# Designing a minibinder against ribose-phosphate diphosphokinase

Target, a bacterial ribose-phosphate diphosphokinase: MTRSSNRKGLLLGFPEYSGPARNLATAAGLDFSEIDVHYFPDGESRIRLPEHIPQRVLICRSLHQPNGKLVELALAASTARELGAKKVTLVAPYLCYMRQDKAFHPGEAISQRIVGNLLATWFDEVITVDPHLHRVHRLEDAVPAACALALAATDAMSAYLDGRLQNPILIGPDEESEQWVAAIARQNHLEFHVAHKDRFGDSDVRVSLPVADYQERHVVLVDDVASTGHTLEAACRELKPYQPASITVMVTHPLFVGDALERIKLAGADEVWSCDSITHPTNRIRLAESLAAALIDLKIV

Starting binder: DRAFRRLMRDEHARDVFRELLAAFGRQYPWVDPENPTPEDRAILRQFLENYGFHGDAALEAGLAELREQRRRQ

Computed backbone of the complex, before any changes:
Amino acid sequence: MTRSSNRKGLLLGFPEYSGPARNLATAAGLDFSEIDVHYFPDGESRIRLPEHIPQRVLICRSLHQPNGKLVELALAASTARELGAKKVTLVAPYLCYMRQDKAFHPGEAISQRIVGNLLATWFDEVITVDPHLHRVHRLEDAVPAACALALAATDAMSAYLDGRLQNPILIGPDEESEQWVAAIARQNHLEFHVAHKDRFGDSDVRVSLPVADYQERHVVLVDDVASTGHTLEAACRELKPYQPASITVMVTHPLFVGDALERIKLAGADEVWSCDSITHPTNRIRLAESLAAALIDLKIV
Amino acid sequence: DRAFRRLMRDEHARDVFRELLAAFGRQYPWVDPENPTPEDRAILRQFLENYGFHGDAALEAGLAELREQRRRQ
């Protein structure tokens, strides 16, 4: 029988992300266990791993609401090594702090680098999806692990979109969305445009649509992160007078803070489709197959 | 309230909700859904809001789901 160097790895999931983590384990041909996470009333975490840990361990967790999760990742990675792991991979379909890449005022922490260094201390490899990098162009420059990979969700999003709407027109709601919308449109041979955004305050956003025929079209707004939802809300409002056949929002990361989802729906979105990078009622697009393919290509599994 | 009820018409949203409450029950075993403290309610409310389930209706549905899940154990 196959011995230690050819043993299949173990993927460890956390209770609040167990479904997507199990899907990843299945797609990658890995064994799966859920980490036992127990909170005490004083706020401390108790972490308990399975007793039998192989040399290759992967830990999968979505890192929205990250601060407690980071401590728990440190506990889990260190415990896995104590129990025999030689290589520990983090799969974080949503990775925290990547937008905090510059001190905009004196004294502000450059949290991207600080958190990235912590993760590189705990993990040999870090894999994520659409980390929203601005000033750093490669994930390894923010997260200096032995291997750091940022996967695009656009292949999974393209596959989900294919055949679901008749001749849709894709719109990036601002210039930052262009790479995502163009990638999806090119794969599906669809018309796309990029809108212009003007911001006049935290909640005062105006979107200017490019000149196109939107009437009776299925419109798909594409973005990587939906947080406060003001840009998507403004885009939906701007589309409404054209009487499109439908408005669909498609995003990688469904943060949707506060009443963002409700506002977007009231502004005219008929459907909201998110990737499962963060557990959310809008999840429609599985990342498991894309993540598994990346792990295989990297020879991690 | 009305936003939560509209959301819960979707079977997928109901499945996500149940799975999240199962995770909550394992992670916060001291929370008694029959007699939650104000602090326990705040914890559950924040947990649900982190996943897109807002308002008093979501909180009360979460407590009811926890009660149901504990009966099945």

None of these binders has been made or assayed, so every structure and binding effect described here is a prediction.

## Around target R284, P281 and E16

The first mutant combines D10->F and A23->S, and predicted affinity decreases sharply. Binder D10, in the loop after helix 1, forms a salt bridge with target R284, whereas the uncharged phenylalanine finds no lasting partner. In helix 2, A23 lies against target P15 and E16, and serine keeps only P15. Binder Q27 also loses its hydrogen bond to E16. The broken salt bridge is a plausible cause, although the two mutations cannot be separated.

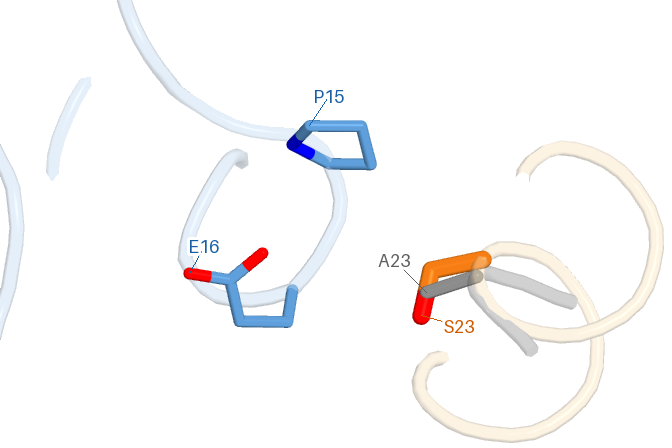
A23->S beside target P15 and E16, with the old side chain gray, the new one orange and target residues blue. Each close-up shows one of several predicted models, with close polar atoms joined by dashes; only those that persist from model to model count as bonds in the text.

With Q27->W and H54->T, predicted affinity decreases. Q27, in helix 2, touches target P15, V37 and Y39, hydrogen-bonds to E16, and pairs its backbone with that of Y39. Tryptophan keeps the backbone pairing and rests against E16, V37 and Y39, but gives up P15 and the E16 hydrogen bond. Binder H54, in the loop after helix 3, sits against target G258 and hydrogen-bonds to its backbone; the shorter threonine scarcely reaches it. Either change could be costly.

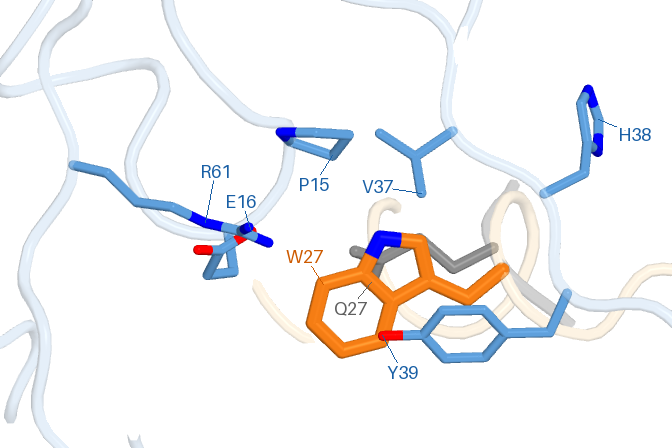
Q27->W among target P15, E16, V37 and Y39.

Pairing L7->T with D10->F brings a large decrease in predicted affinity. Threonine in helix 1 still meets target P281, though with less nonpolar surface than leucine offers. F10 again forfeits the R284 salt bridge, and the binder also loses the Q27 hydrogen bond to target E16 and the P29 contact with target H38. Two steep declines now share D10->F, which implicates it without isolating it.

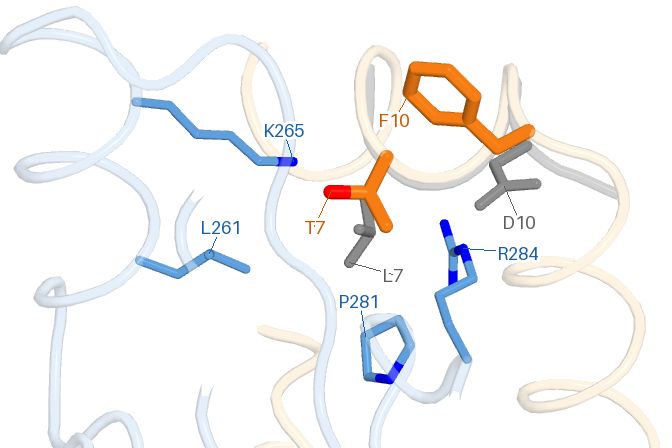
L7->T and D10->F near target P281 and R284.

## The strand at target H38 and Y39

W30->D on its own leaves predicted affinity essentially unchanged. This binder loop tryptophan covers target Y39, F40 and P41, while aspartate only grazes H38, and binder A23 slips away from target E16. The contacts do not explain why so much can be lost at no cost. Apparently a large side chain can touch the target without contributing much. W30 stays.

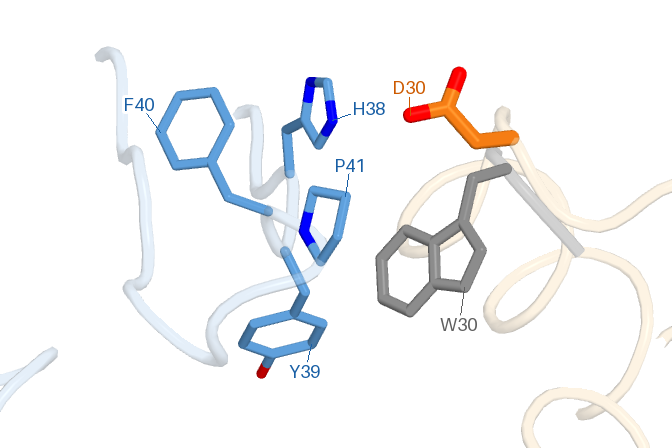
W30->D beside target H38, Y39, F40 and P41.

Next door, P29->A increases predicted affinity. Proline rests against target H38 and alanine hardly touches it, so added contact at this position is not the explanation. Proline restricts the backbone, and replacing it may let the loop settle more comfortably beside the target strand. A29 enters the working design.

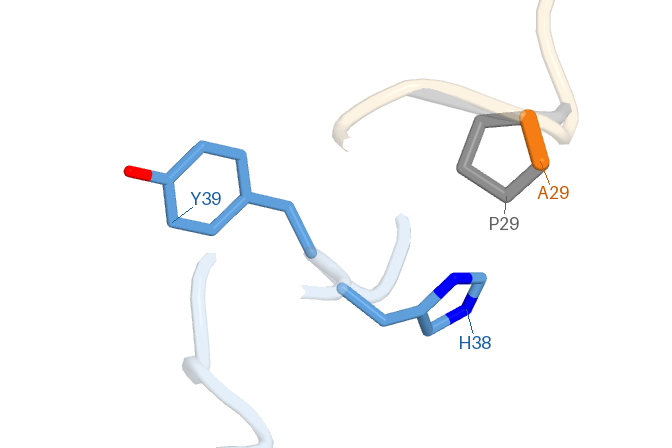
P29->A next to target H38 and Y39.

## The loops at target G258 and P281

The mutant with H12->N and D40->G also shows an increase in predicted affinity. Early in helix 2, H12 hydrogen-bonds to the backbone of target N283; in this model, asparagine lies against R284 instead. Binder position 40, in helix 3, has no persistent target contact before or after. These contacts give no clear reason for the gain, and neither mutation can claim it alone. Both are carried forward.

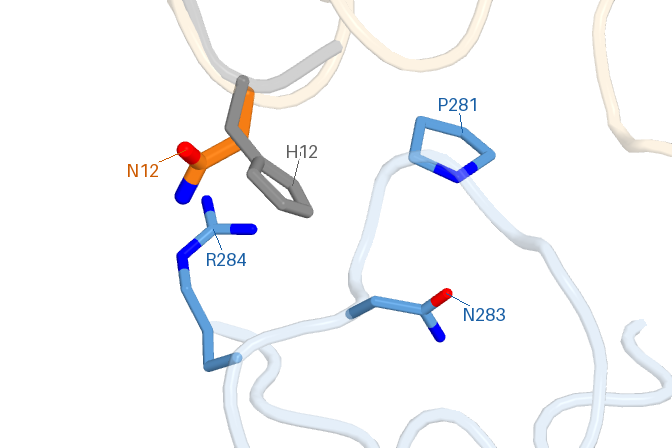
H12->N near target P281, N283 and R284.

Predicted affinity decreases steeply with A13->L and H54->L. Leucine at 13, in helix 2, touches target P281 as alanine does, but binder V16 loses its contact with target H280, perhaps because the extra bulk displaces the helix. The side chain of L54 cannot hydrogen-bond to target G258 and makes only glancing contact with it.

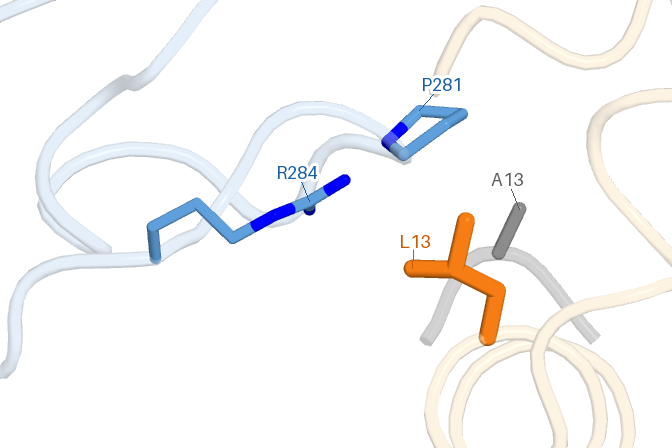
A13->L beside target P281 and R284.

## Helix 2 and its neighbors across the site

Changing R26->Y together with Q27->H decreases predicted affinity. In helix 2, R26 forms a salt bridge with target E34, which tyrosine exchanges for contact with P15. H27 retains the glutamine's interactions and adds a hydrogen bond to the backbone of target V37. The lost charge pair is therefore the likelier culprit, and an extra hydrogen bond evidently does not guarantee a net gain.

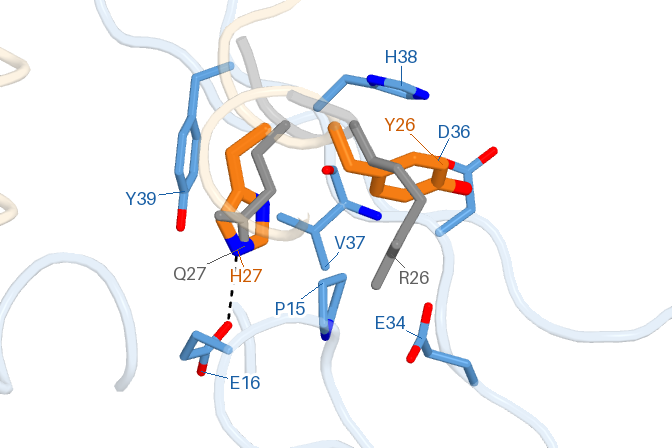
R26->Y and Q27->H with target P15, E16, E34, V37 and Y39.

For L7->N with F53->S, the decrease in predicted affinity is large. Binder L7 and F53, the latter in the loop after helix 3, both press against target P281. N7 merely brushes target G258, and S53 has no stable contact. Farther away, binder V16 loses target H280, and Q27 loses V37 and its hydrogen bond to E16. A proline ring suits nonpolar neighbors, and removing two at once probably unsettles the whole pose.

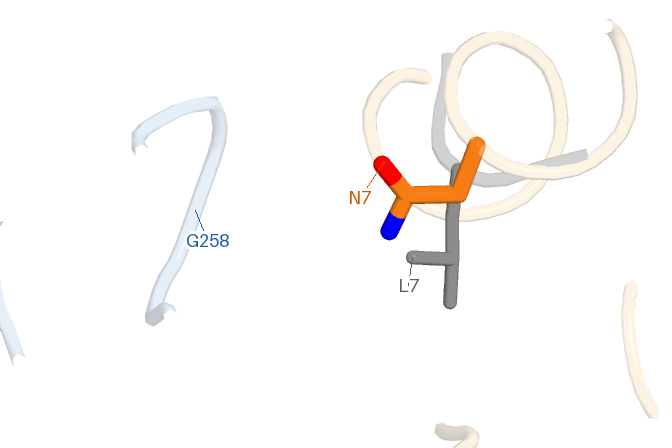
L7->N near target G258, with the old binder superimposed on the new pose.

D10->M plus H54->F lowers predicted affinity. Methionine trades the salt bridge with target R284 for contact with T282, while phenylalanine stays against G258 without the hydrogen bond. Binder A13 also loses target P281. At both mutated sites, nonpolar contact replaces a specific polar interaction, and together the exchanges seem to be poor ones.

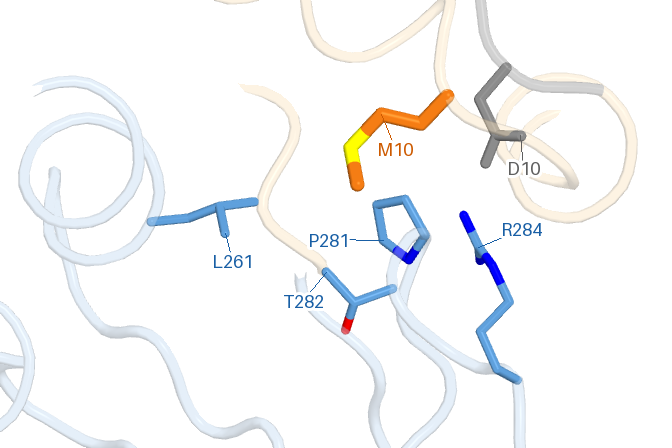
D10->M among target P281, T282 and R284.

When A23->N accompanies W30->P, predicted affinity decreases markedly. N23 keeps target P15 and E16 and gains a hydrogen bond to the P15 backbone. In the working design, W30 touches target P41 and hydrogen-bonds to the backbone of Y39; proline loses both interactions and only skims Y39. Since aspartate was tolerated here earlier, losing the tryptophan ring may matter less than proline's backbone constraint, or than crowding at position 23.

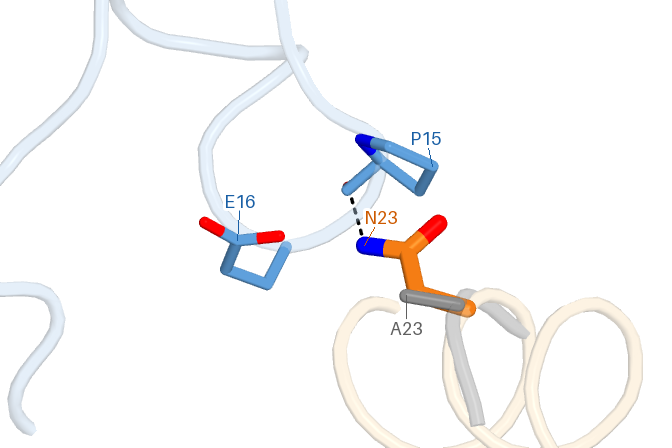
A23->N beside target P15 and E16.

R26->K and Q27->M together increase predicted affinity. Lysine preserves the salt bridge with target E34. Methionine keeps the contacts with target P15, V37 and Y39 and the backbone pairing with Y39, but drops the hydrogen bond to E16, which thus appears dispensable. A flexible, nonpolar chain may fit among these largely hydrophobic neighbors better than glutamine or the rings tried earlier, though lysine could share the credit. The working design takes both.

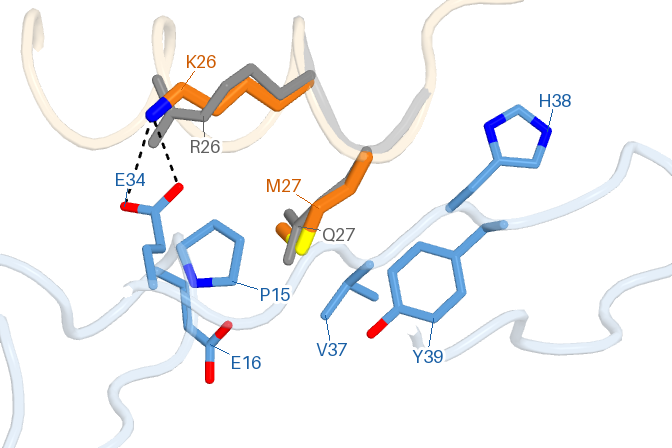
R26->K and Q27->M with target P15, E34, V37 and Y39.

A3->G with A13->D produces a large decrease in predicted affinity. Binder position 3 is only in marginal contact with target E262 either way, but glycine may destabilize helix 1. D13 remains against target P281 and gains a salt bridge with R284. Meanwhile binder N12 loses R284, and V16 loses both H280 and P281. As with leucine, a larger residue at 13 coincides with V16 pulling away, suggesting that space here is tight.

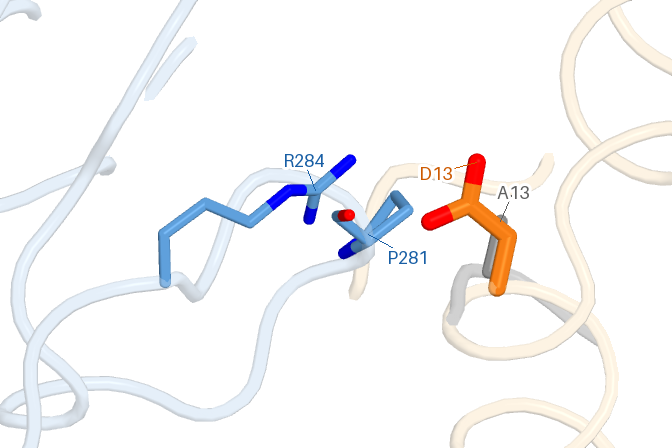
A13->D beside target P281 and R284.

## Around target T279 and E34

Predicted affinity decreases for the combination of A23->V and Y51->H. Valine touches target P15 and E16 just as alanine does, although its branched side chain is less suited to a helix. Y51, in helix 3, spans target E16, H64 and T279, whereas the smaller histidine reaches only T279. That shrunken footprint is the more visible explanation.

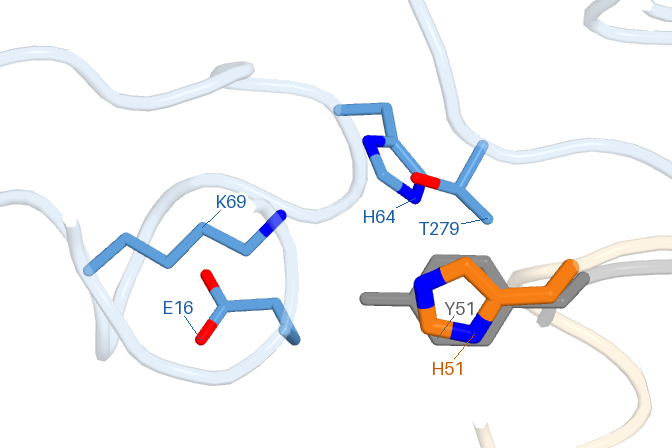
Y51->H among target E16, H64 and T279.

The single mutation L20->F decreases predicted affinity. Both side chains lie against target T279 from helix 2, so the contacts do not account for the difference. The rigid, larger ring may simply fit the space less well than leucine.

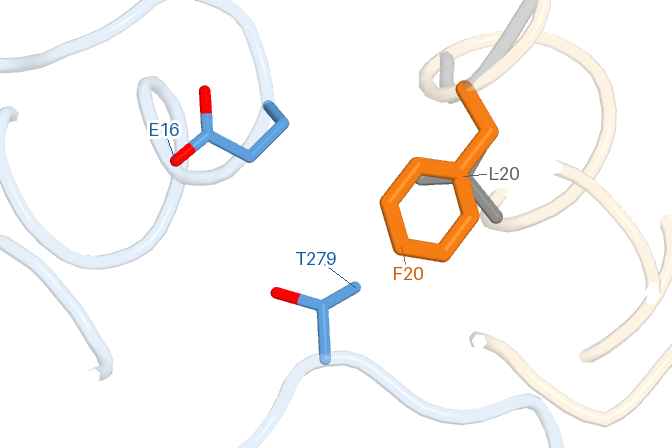
L20->F near target E16 and T279.

With K26->R and F53->W, predicted affinity goes down. Arginine maintains the salt bridge with target E34, and tryptophan still meets P281. Elsewhere, however, binder R6 loses its salt bridge with target E262, N12 loses R284, and V16 loses H280. These losses cluster on the P281 side of the site, hinting that the bulkier tryptophan pushes the binder out of place, though the return to arginine may also contribute.

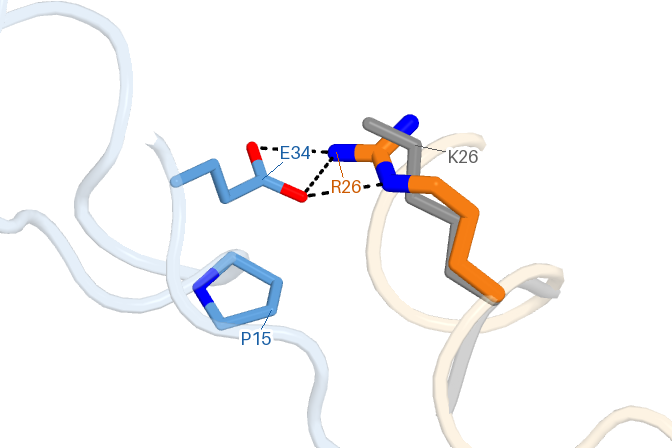
K26->R near target P15 and E34.

## What the target wants from a binder

The best design carries H12->N, R26->K, Q27->M, P29->A and D40->G. Its predicted affinity is far higher than the starting binder's, and its interface is modelled with confidence.

Final binder: DRAFRRLMRDENARDVFRELLAAFGKMYAWVDPENPTPEGRAILRQFLENYGFHGDAALEAGLAELREQRRRQ

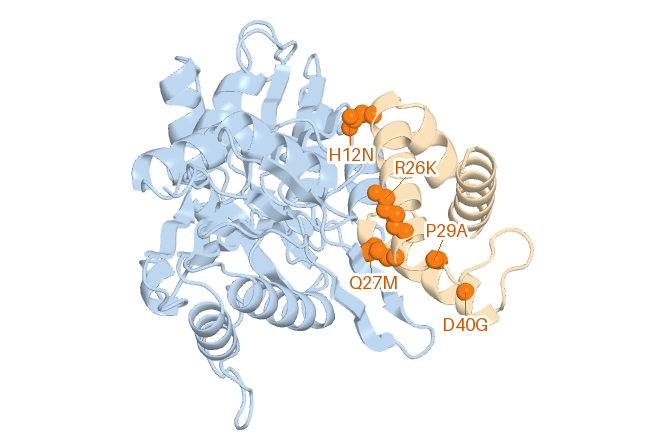
The final complex, with the target pale blue, the binder pale orange and the side chains that differ from the start as orange spheres.

The predictions favor a snug nonpolar cluster around target H280 and P281, supplied by binder L7, A13, V16 and F53, with L20 and Y51 covering T279. Charged partners flank it: an acid at binder position 10 for target R284 and a base at 6 for E262, although position 6 was never varied. Binder H54 and N12 hydrogen-bond to the target backbone at G258 and N283, the latter bond being present in the final model.

Across the site, the predictions favor a positive charge at binder position 26 for target E34, a flexible nonpolar side chain at 27 against P15, V37 and Y39, and alanine at 23. Alanine is preferred to proline at 29, while position 30 tolerates aspartate.

The changes to avoid are extra bulk at binder positions 13, 20, 23 or 53, small polar residues at 7 or 53, a shorter side chain at 51, proline at 30, and loss of the polar interactions at 10, 26 or 54. Of these, only the change at 20 was tried alone, so the rest are inferences from paired mutations.